# Editing a minibinder against a PqqD family protein

The target is a PqqD family protein from *Methylocystis echinoides*, possibly one domain of it.

Target sequence: MQPDCKRVYKRVEGVEFNETHDGMLVYDETGEKVHFVNLTASAILELCDGETDVEDMTNIMQEAFDLPAPPVEEVNECVTVLLSQGLIRVCGQS

Starting binder: SRKEKLKEIVLAIQEAFLNLKKMGVIIVELTIEELELFLEIYIELFPEEEEEMKEVYKRIKEKAQ

Modelled complex:
Amino acid sequence: MQPDCKRVYKRVEGVEFNETHDGMLVYDETGEKVHFVNLTASAILELCDGETDVEDMTNIMQEAFDLPAPPVEEVNECVTVLLSQGLIRVCGQS
Amino acid sequence: SRKEKLKEIVLAIQEAFLNLKKMGVIIVELTIEELELFLEIYIELFPEEEEEMKEVYKRIKEKAQ
Repeated sequence: MQPDCKRVYKRVEGVEFNETHDGMLVYDETGEKVHFVNLTASAILELCDGETDVEDMTNIMQEAFDLPAPPVEEVNECVTVLLSQGLIRVCGQS
Repeated sequence: SRKEKLKEIVLAIQEAFLNLKKMGVIIVELTIEELELFLEIYIELFPEEEEEMKEVYKRIKEKAQ
């Protein structure tokens, strides 16, 4: 299934993002859950700023990690998990 | 056991960290109780991170009450 590469995501409000040396610990007060995300996932999460679409994310991640091709599948899987855990939302979604 | 499962996850984090050019995406959902065990195991594998992780843990615990 082809993800929508023009879709833009934004980190949700009410969630505390705590950077660590190797990633991020994310605390969601509403669910009393903590998420650990590693460096790769934390970078994608930071790109979910309400302005960067998936196509741009894959290009940015390609350069940041010195990859031979844009990591389309990895980014889409990460975004899917972040959505399912309630850490990001689709911009303009109501 | 839960401790053994968390050890496997922390080892996967270490492997992904050592392979910086590999897109190893790791996202782990933890309850507050699981966080304590996760961090104990994490510090055993990454002892230089102990002070930082303890400070982050304190901040999360204060907010979770």

Every structure here is computed, and every change in binding is a prediction rather than a measurement.

## Step 1: Met23Gly

The starting binder is the first template, the best design so far on which edits are made. Its loop residue Met23 lies against target Thr40, Met61, Phe65, Leu67, Pro71 and Glu74. With glycine there, predicted binding is essentially unchanged, and the template stays. Glycine keeps none of those contacts, so methionine seems to contribute less than its position suggests.

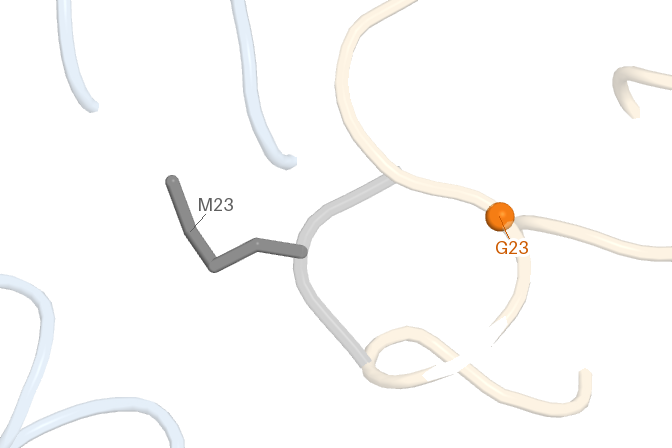
Met23Gly, with the old binder overlaid on the new pose and no target residue near enough to draw; close-ups show old side chains gray, new ones orange and target residues blue. Here and below, any dashes link polar atoms that lie close in one sampled model; the text follows the consensus of the predictions, so the two can differ.

## Step 2: Lys63Met

Lys63, in the binder's third helix, touches target Tyr27 and forms a salt bridge with target Glu16. The edit makes no real difference to the ranking and is not kept. Methionine still reaches both residues, suggesting that the charge is dispensable.

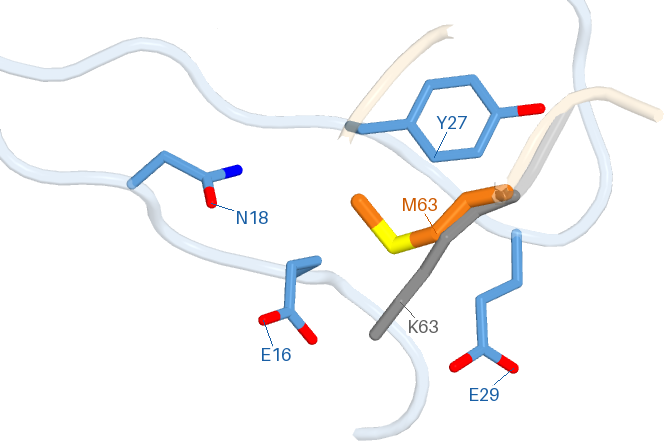
Lys63Met with target Glu16, Asn18, Tyr27 and Glu29.

## Step 3: Ile13Leu, Ile27Val, Phe38Gln

Binder Ile13 and Phe38, from the first and second helices, both meet target Phe36. Ile27, on the binder's strand, sits among target Val37, Ala41, Val81 and Leu82. The trio ranks worse and is dropped. The variant cannot be placed reliably on the target. Lost hydrophobic surface is a plausible cause, but no single edit can be blamed.

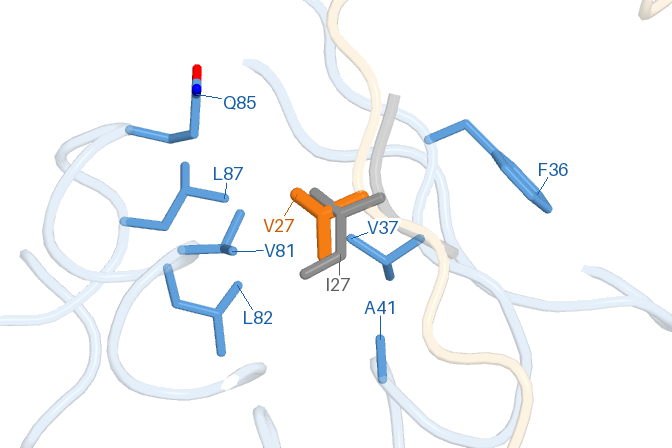
Ile27Val with target Phe36, Val37, Ala41, Val81 and Leu82.

## Step 4: Leu39Pro

Leu39, in the binder's second helix, only grazes target Leu25. Proline is expected to hurt badly, so the template stands. The binding pose becomes uncertain. Proline lacks the backbone NH that a helix needs, and the damage is probably to the binder's own fold.

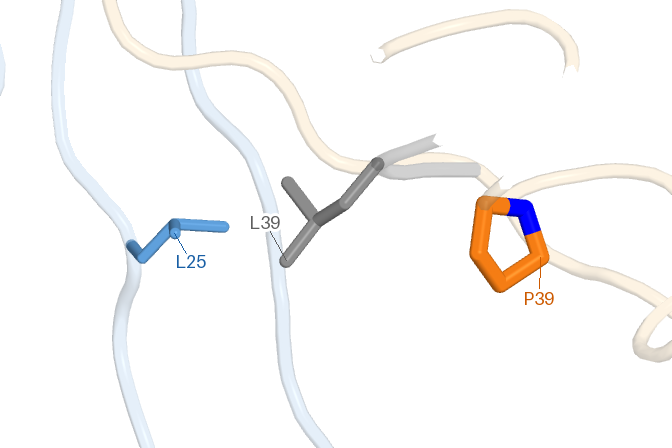
Leu39Pro overlaid on the earlier design's pose, with target Leu25.

## Step 5: Ile13Trp

Binder Ile13 rests against target Phe36. Changing it to tryptophan reduces predicted binding, and isoleucine stays. Tryptophan still touches Phe36, so the contacts do not explain the loss; the large ring may be hard to accommodate.

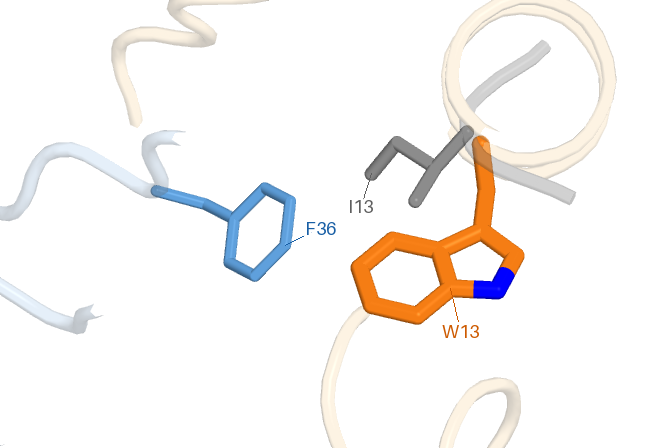
Ile13Trp with target Phe36, the old binder overlaid on the new pose.

## Step 6: Lys21Arg

Lys21, in the binder loop before the strand, brushes target Leu67. The variant ranks level with the template and is set aside. Arginine forms a salt bridge with target Asp66, while the one between binder Glu29 and target Lys33 disappears. The two changes may offset each other.

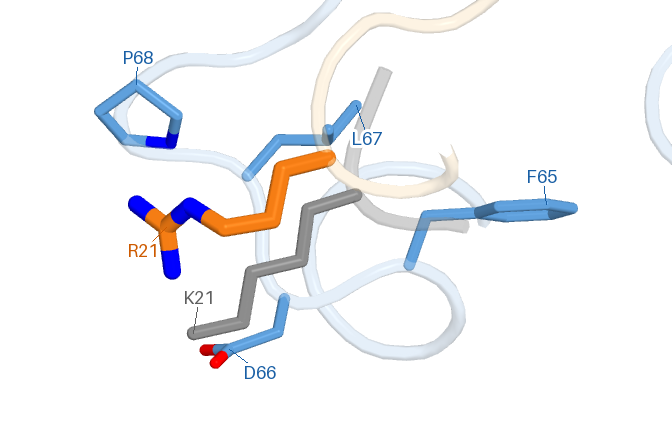
Lys21Arg with target Phe65, Asp66, Leu67 and Pro68.

## Step 7: Met23Phe

Binder Met23 occupies the largely hydrophobic patch around target Met61, Phe65, Leu67 and Pro71. Phenylalanine improves predicted binding, and this design becomes the template. The ring touches the same residues as methionine. Being broad and rigid, it probably fills the patch well enough to add something, whereas flexible methionine was no better than glycine.

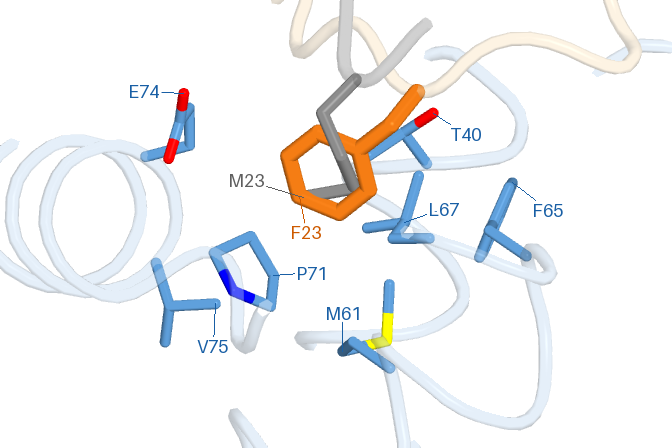
Met23Phe with target Thr40, Met61, Phe65, Leu67, Pro71, Glu74 and Val75.

## Step 8: Leu35Phe, Leu39Val, Met53Leu

In the binder's second helix, Leu35 contacts target Leu25 and Val34, and Leu39 skims that same Leu25. Met53, in the third helix, touches target Thr20. Together the edits are expected to help, and all three enter the template.

Phe35 keeps both partners, Val39 has no lasting target contact, and Leu53 just reaches target Leu25. A fuller fit over the target's strands or a better binder core could be responsible, but the edits' shares cannot be separated.

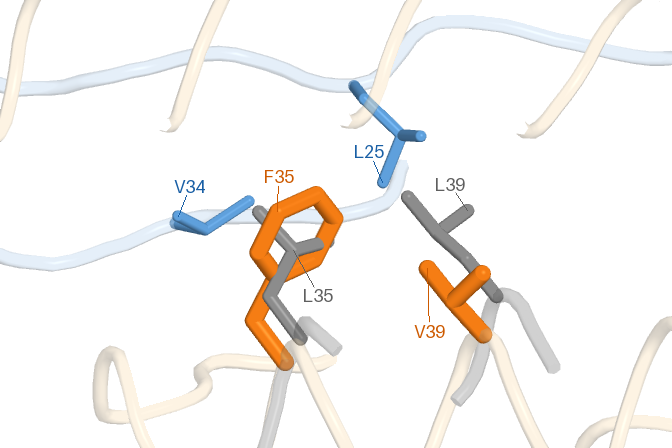
Leu35Phe and Leu39Val with target Leu25 and Val34.

## Step 9: Lys21Phe, Lys22Met, Phe23His

Binder Lys21 and Lys22 lightly touch target Phe65, with Lys22 also near target Thr40, while Phe23 fills the adjoining patch. This rewritten loop ranks worse and is discarded. Phe21 meets target Leu67, but Met22 and His23 make no persistent contact, and binder Phe17 loses target His21 and Asp22. Polar histidine may suit the patch poorly, though it is not tested alone.

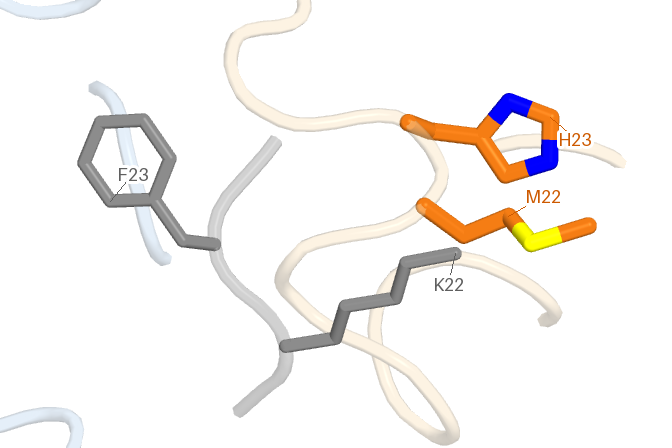
Phe23His and Lys22Met, with the old binder overlaid on the new pose and no target residue near enough to draw.

## Step 10: Tyr42Met

Tyr42, in the binder's second helix, hydrogen-bonds to target Asp22. Predicted binding holds steady with methionine, and the template is retained. Met42 touches Asp22 without that bond. Binder Phe38 gains target Leu25, while binder Gln14 and Phe17 lose contacts with the target's His21–Asp22 loop. The tyrosine hydroxyl appears nonessential.

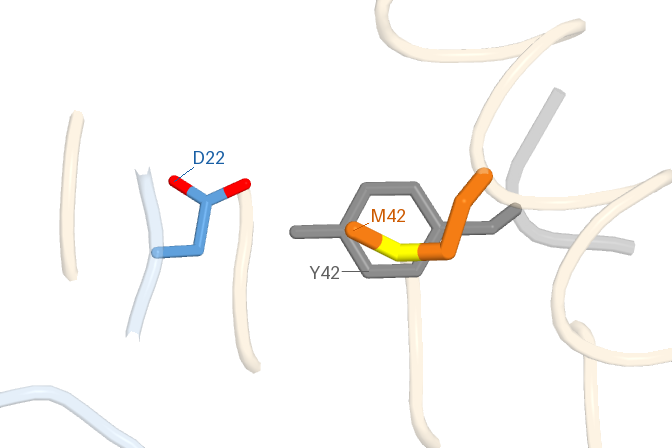
Tyr42Met with target Asp22.

## Step 11: Glu52Asp

Glu52, in the binder's third helix, lies against target Thr20 and His21, hydrogen-bonding to the histidine's backbone and side chain. Shortening it is expected neither to help nor to hurt, so glutamate remains. Aspartate loses only the bond to the side chain, which seems to matter little.

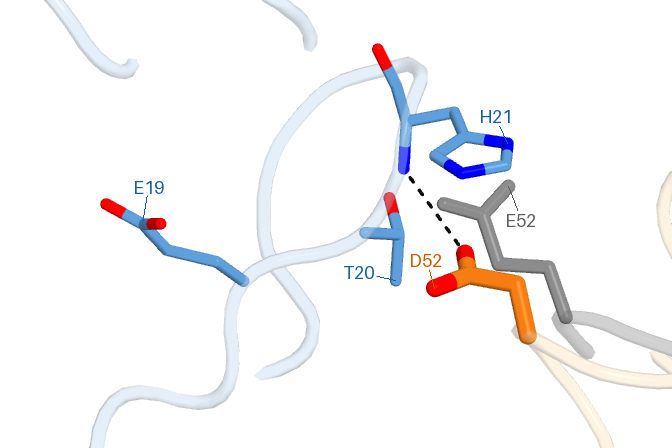
Glu52Asp with target Glu19, Thr20 and His21.

## Step 12: Lys21Glu, Arg59Met, Ala64Gly

Binder Lys21 grazes target Phe65. In the binder's last helix, Arg59 hydrogen-bonds to target Asn18 and Ala64 touches target Tyr27. Predicted binding is reduced, and the set is rejected.

Glu21 has no stable contact, while Met59 and Gly64 hardly reach their old partners. The lost hydrogen bond, a helix loosened by glycine, or a negative charge near target Asp66 could each contribute.

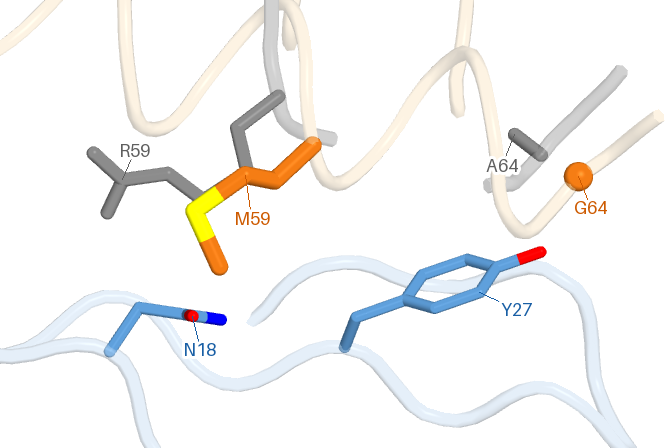
Arg59Met and Ala64Gly with target Asn18 and Tyr27.

## Step 13: Leu30Arg

Leu30 ends the binder's strand, pairing backbone to backbone with target Val34. The arginine variant ranks far worse and goes no further. It has no dependable pose. Arginine could make the same backbone bond, so the likelier problem is a long, charged side chain where hydrophobic packing supports the strand.

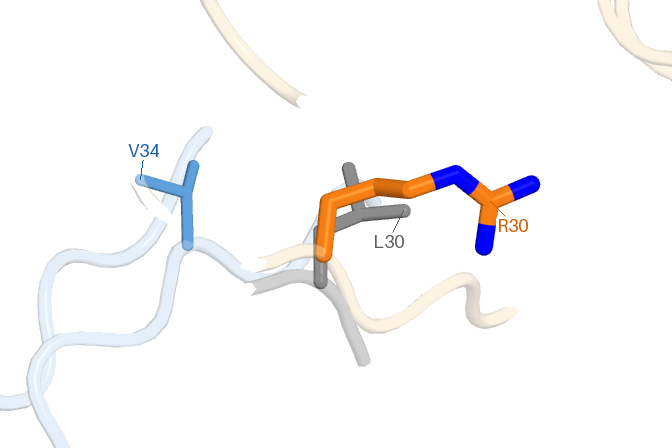
Leu30Arg with target Val34.

## Step 14: Phe17Trp, Ile32Thr, Arg59Tyr

Phe17, in the binder's first helix, contacts target His21, Asp22 and Leu39. Ile32, opening the second helix, touches target Glu32, and Arg59 bonds to target Asn18. The combination sharply reduces predicted binding, leaving the template as it is.

Trp17 adds hydrogen bonds to target His21 and Asp22 but loses Leu39. Thr32 only skims target Tyr27 and Glu32, and Tyr59 rests on target Glu16 and Asn18. The new polar bonds may be poor compensation for lost hydrophobic contact, though the culprit is unresolved.

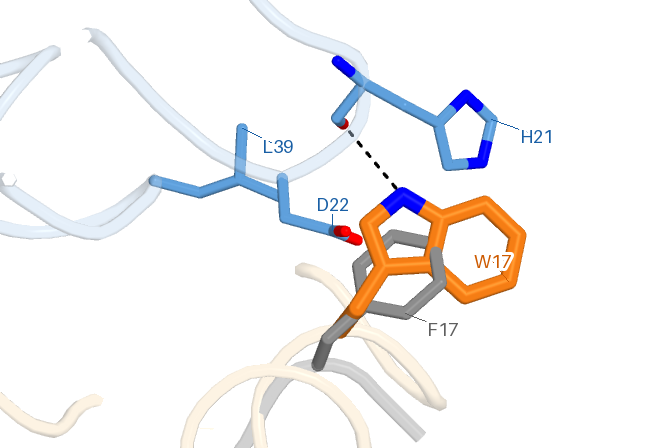
Phe17Trp with target His21, Asp22 and Leu39.

## Step 15: Gly24Lys, Val25Pro, Glu49His

Just before the binder's strand, the Gly24 backbone bonds to target Asn38 and Thr40, and Val25 touches target Thr40 and Cys78. Glu49, in another binder loop, hydrogen-bonds to target His21. Predicted binding is greatly improved, making this the new template.

Lys24 keeps the backbone bond to Asn38, and His49 keeps the bond to His21. Pro25 extends the old contacts to target Ala41, Ile44 and Glu74. Nearby, binder Phe23 gains target Ile44 and Val75, and binder Leu20 meets target Phe65. The loop seems to seat more snugly, and losing Glu49 may ease repulsion from target Asp22, but the credit belongs to the group.

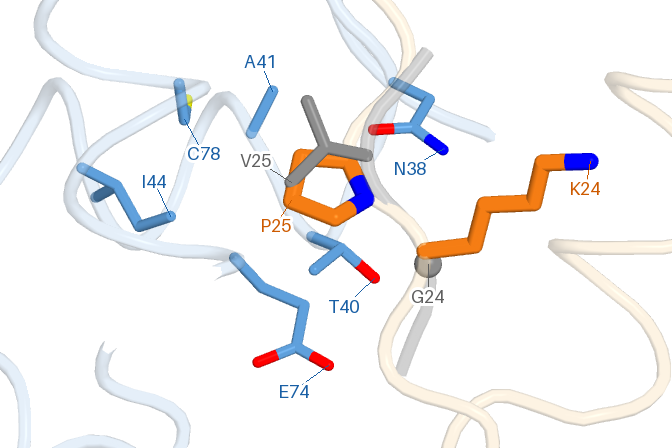
Val25Pro and Gly24Lys with target Asn38, Thr40, Ala41, Ile44, Glu74 and Cys78.

## Step 16: Ile32Leu

Binder Ile32 lies against target Tyr27 and Glu32. Its isomer leucine is expected to hurt severely and is not adopted. Leu32 loses Tyr27, and binder Ile13, Phe17 and Leu20 lose target Phe36, Leu39 and Phe65 respectively, despite some new contacts elsewhere. Isoleucine's particular shape may set how the whole binder sits. Threonine's presence in the poor step 14 variant is consistent with this.

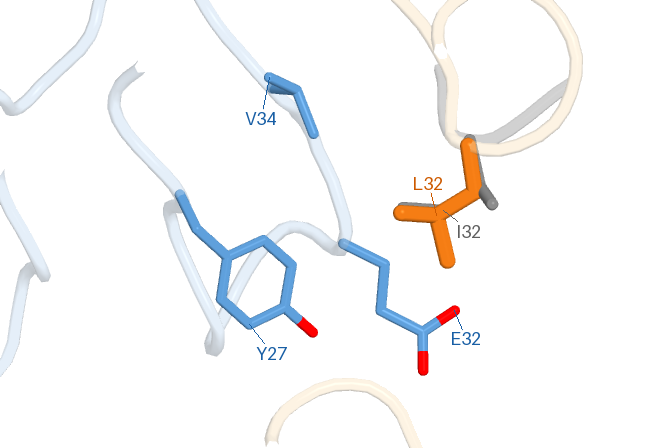
Ile32Leu with target Tyr27, Glu32 and Val34.

## Step 17: Pro25His

Binder Pro25 nestles among target Thr40, Ala41, Ile44, Glu74 and Cys78. Histidine ranks about equally, so proline stays. His25 gives up Thr40 and Ile44 but reaches target Glu77 and hydrogen-bonds to Glu74. Polar contacts apparently make up for lost packing, and proline's rigidity is not required to hold the gain of step 15.

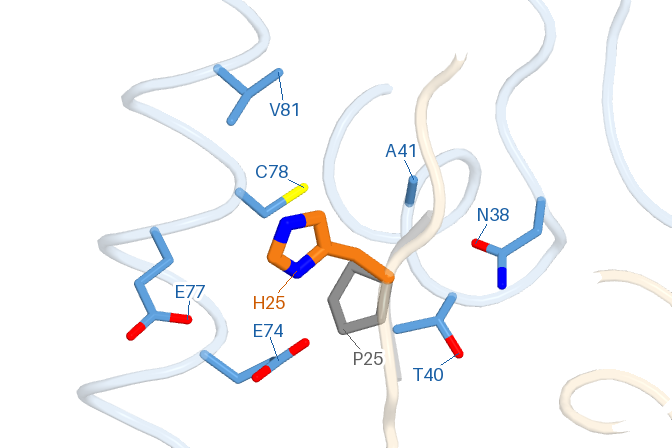
Pro25His with target Thr40, Ala41, Glu74, Glu77 and Cys78.

## Step 18: Glu62Lys

Glu62, in the binder's third helix, has no regular contact with the target. Reversing its charge leaves predicted binding unchanged, and the template with it. Lysine also stays clear of the target, as would be expected of a position facing solvent.

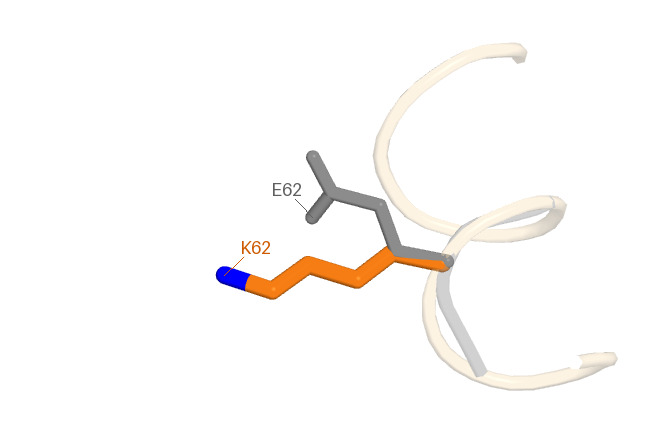
Glu62Lys, with no target residue near enough to draw.

## Step 19: Gln14Lys

Gln14, in the binder's first helix, bonded to target Asp22 in an earlier template but now has no lasting partner. Lysine ranks worse, and glutamine is kept. Lys14 finds no partner either. Binder Lys24 gains a backbone bond to target Thr40 as Pro25 loses touch with it, but these shifts do not clearly explain the result.

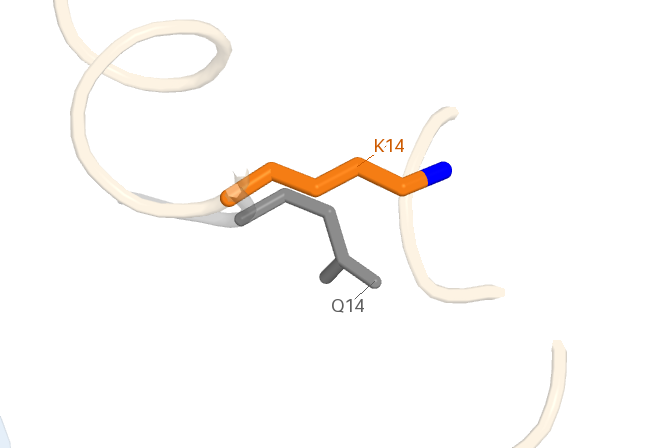
Gln14Lys, with no target residue near enough to draw.

## The final design

The best design is the template from step 15, carrying Met23Phe, Gly24Lys, Val25Pro, Leu35Phe, Leu39Val, Glu49His and Met53Leu. It ranks far better than the start, and its interface is predicted with confidence.

Final binder: SRKEKLKEIVLAIQEAFLNLKKFKPIIVELTIEEFELFVEIYIELFPEHEEELKEVYKRIKEKAQ

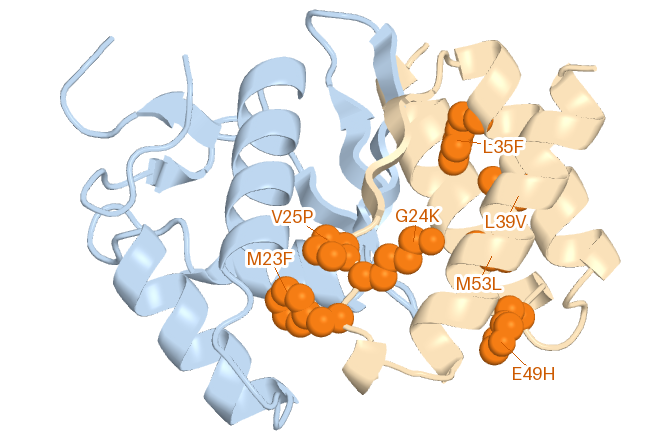
The final complex, target pale blue and binder pale orange, with side chains that differ from the start as orange spheres.

## What this target wants

The predictions favor a binder strand whose Ile26, Val28 and Leu30 pair with the backbone of target Asn38, Phe36 and Val34, with Ile27 tucked against the target's helices. Just before that strand, they favor phenylalanine at binder position 23, covering the patch around target Met61, Phe65 and Leu67. Position 25 accepts either compact proline or hydrogen-bonding histidine.

Across the target's strands, the preferred binder side chains are hydrophobic and closely fitted: Ile13 and Phe38 on target Phe36, Ile32 on target Tyr27, and Phe35 on target Leu25 and Val34. Of these, only the two isoleucines are tested alone. Polar contacts from binder positions 21, 42, 52 and 63 appear more negotiable, and position 62 tolerates either charge.

The models argue against proline within the binder's second helix, arginine at 30, tryptophan at 13, lysine at 14 and even the modest change to leucine at 32. An added salt bridge or hydrogen bond does not by itself ensure better predicted binding.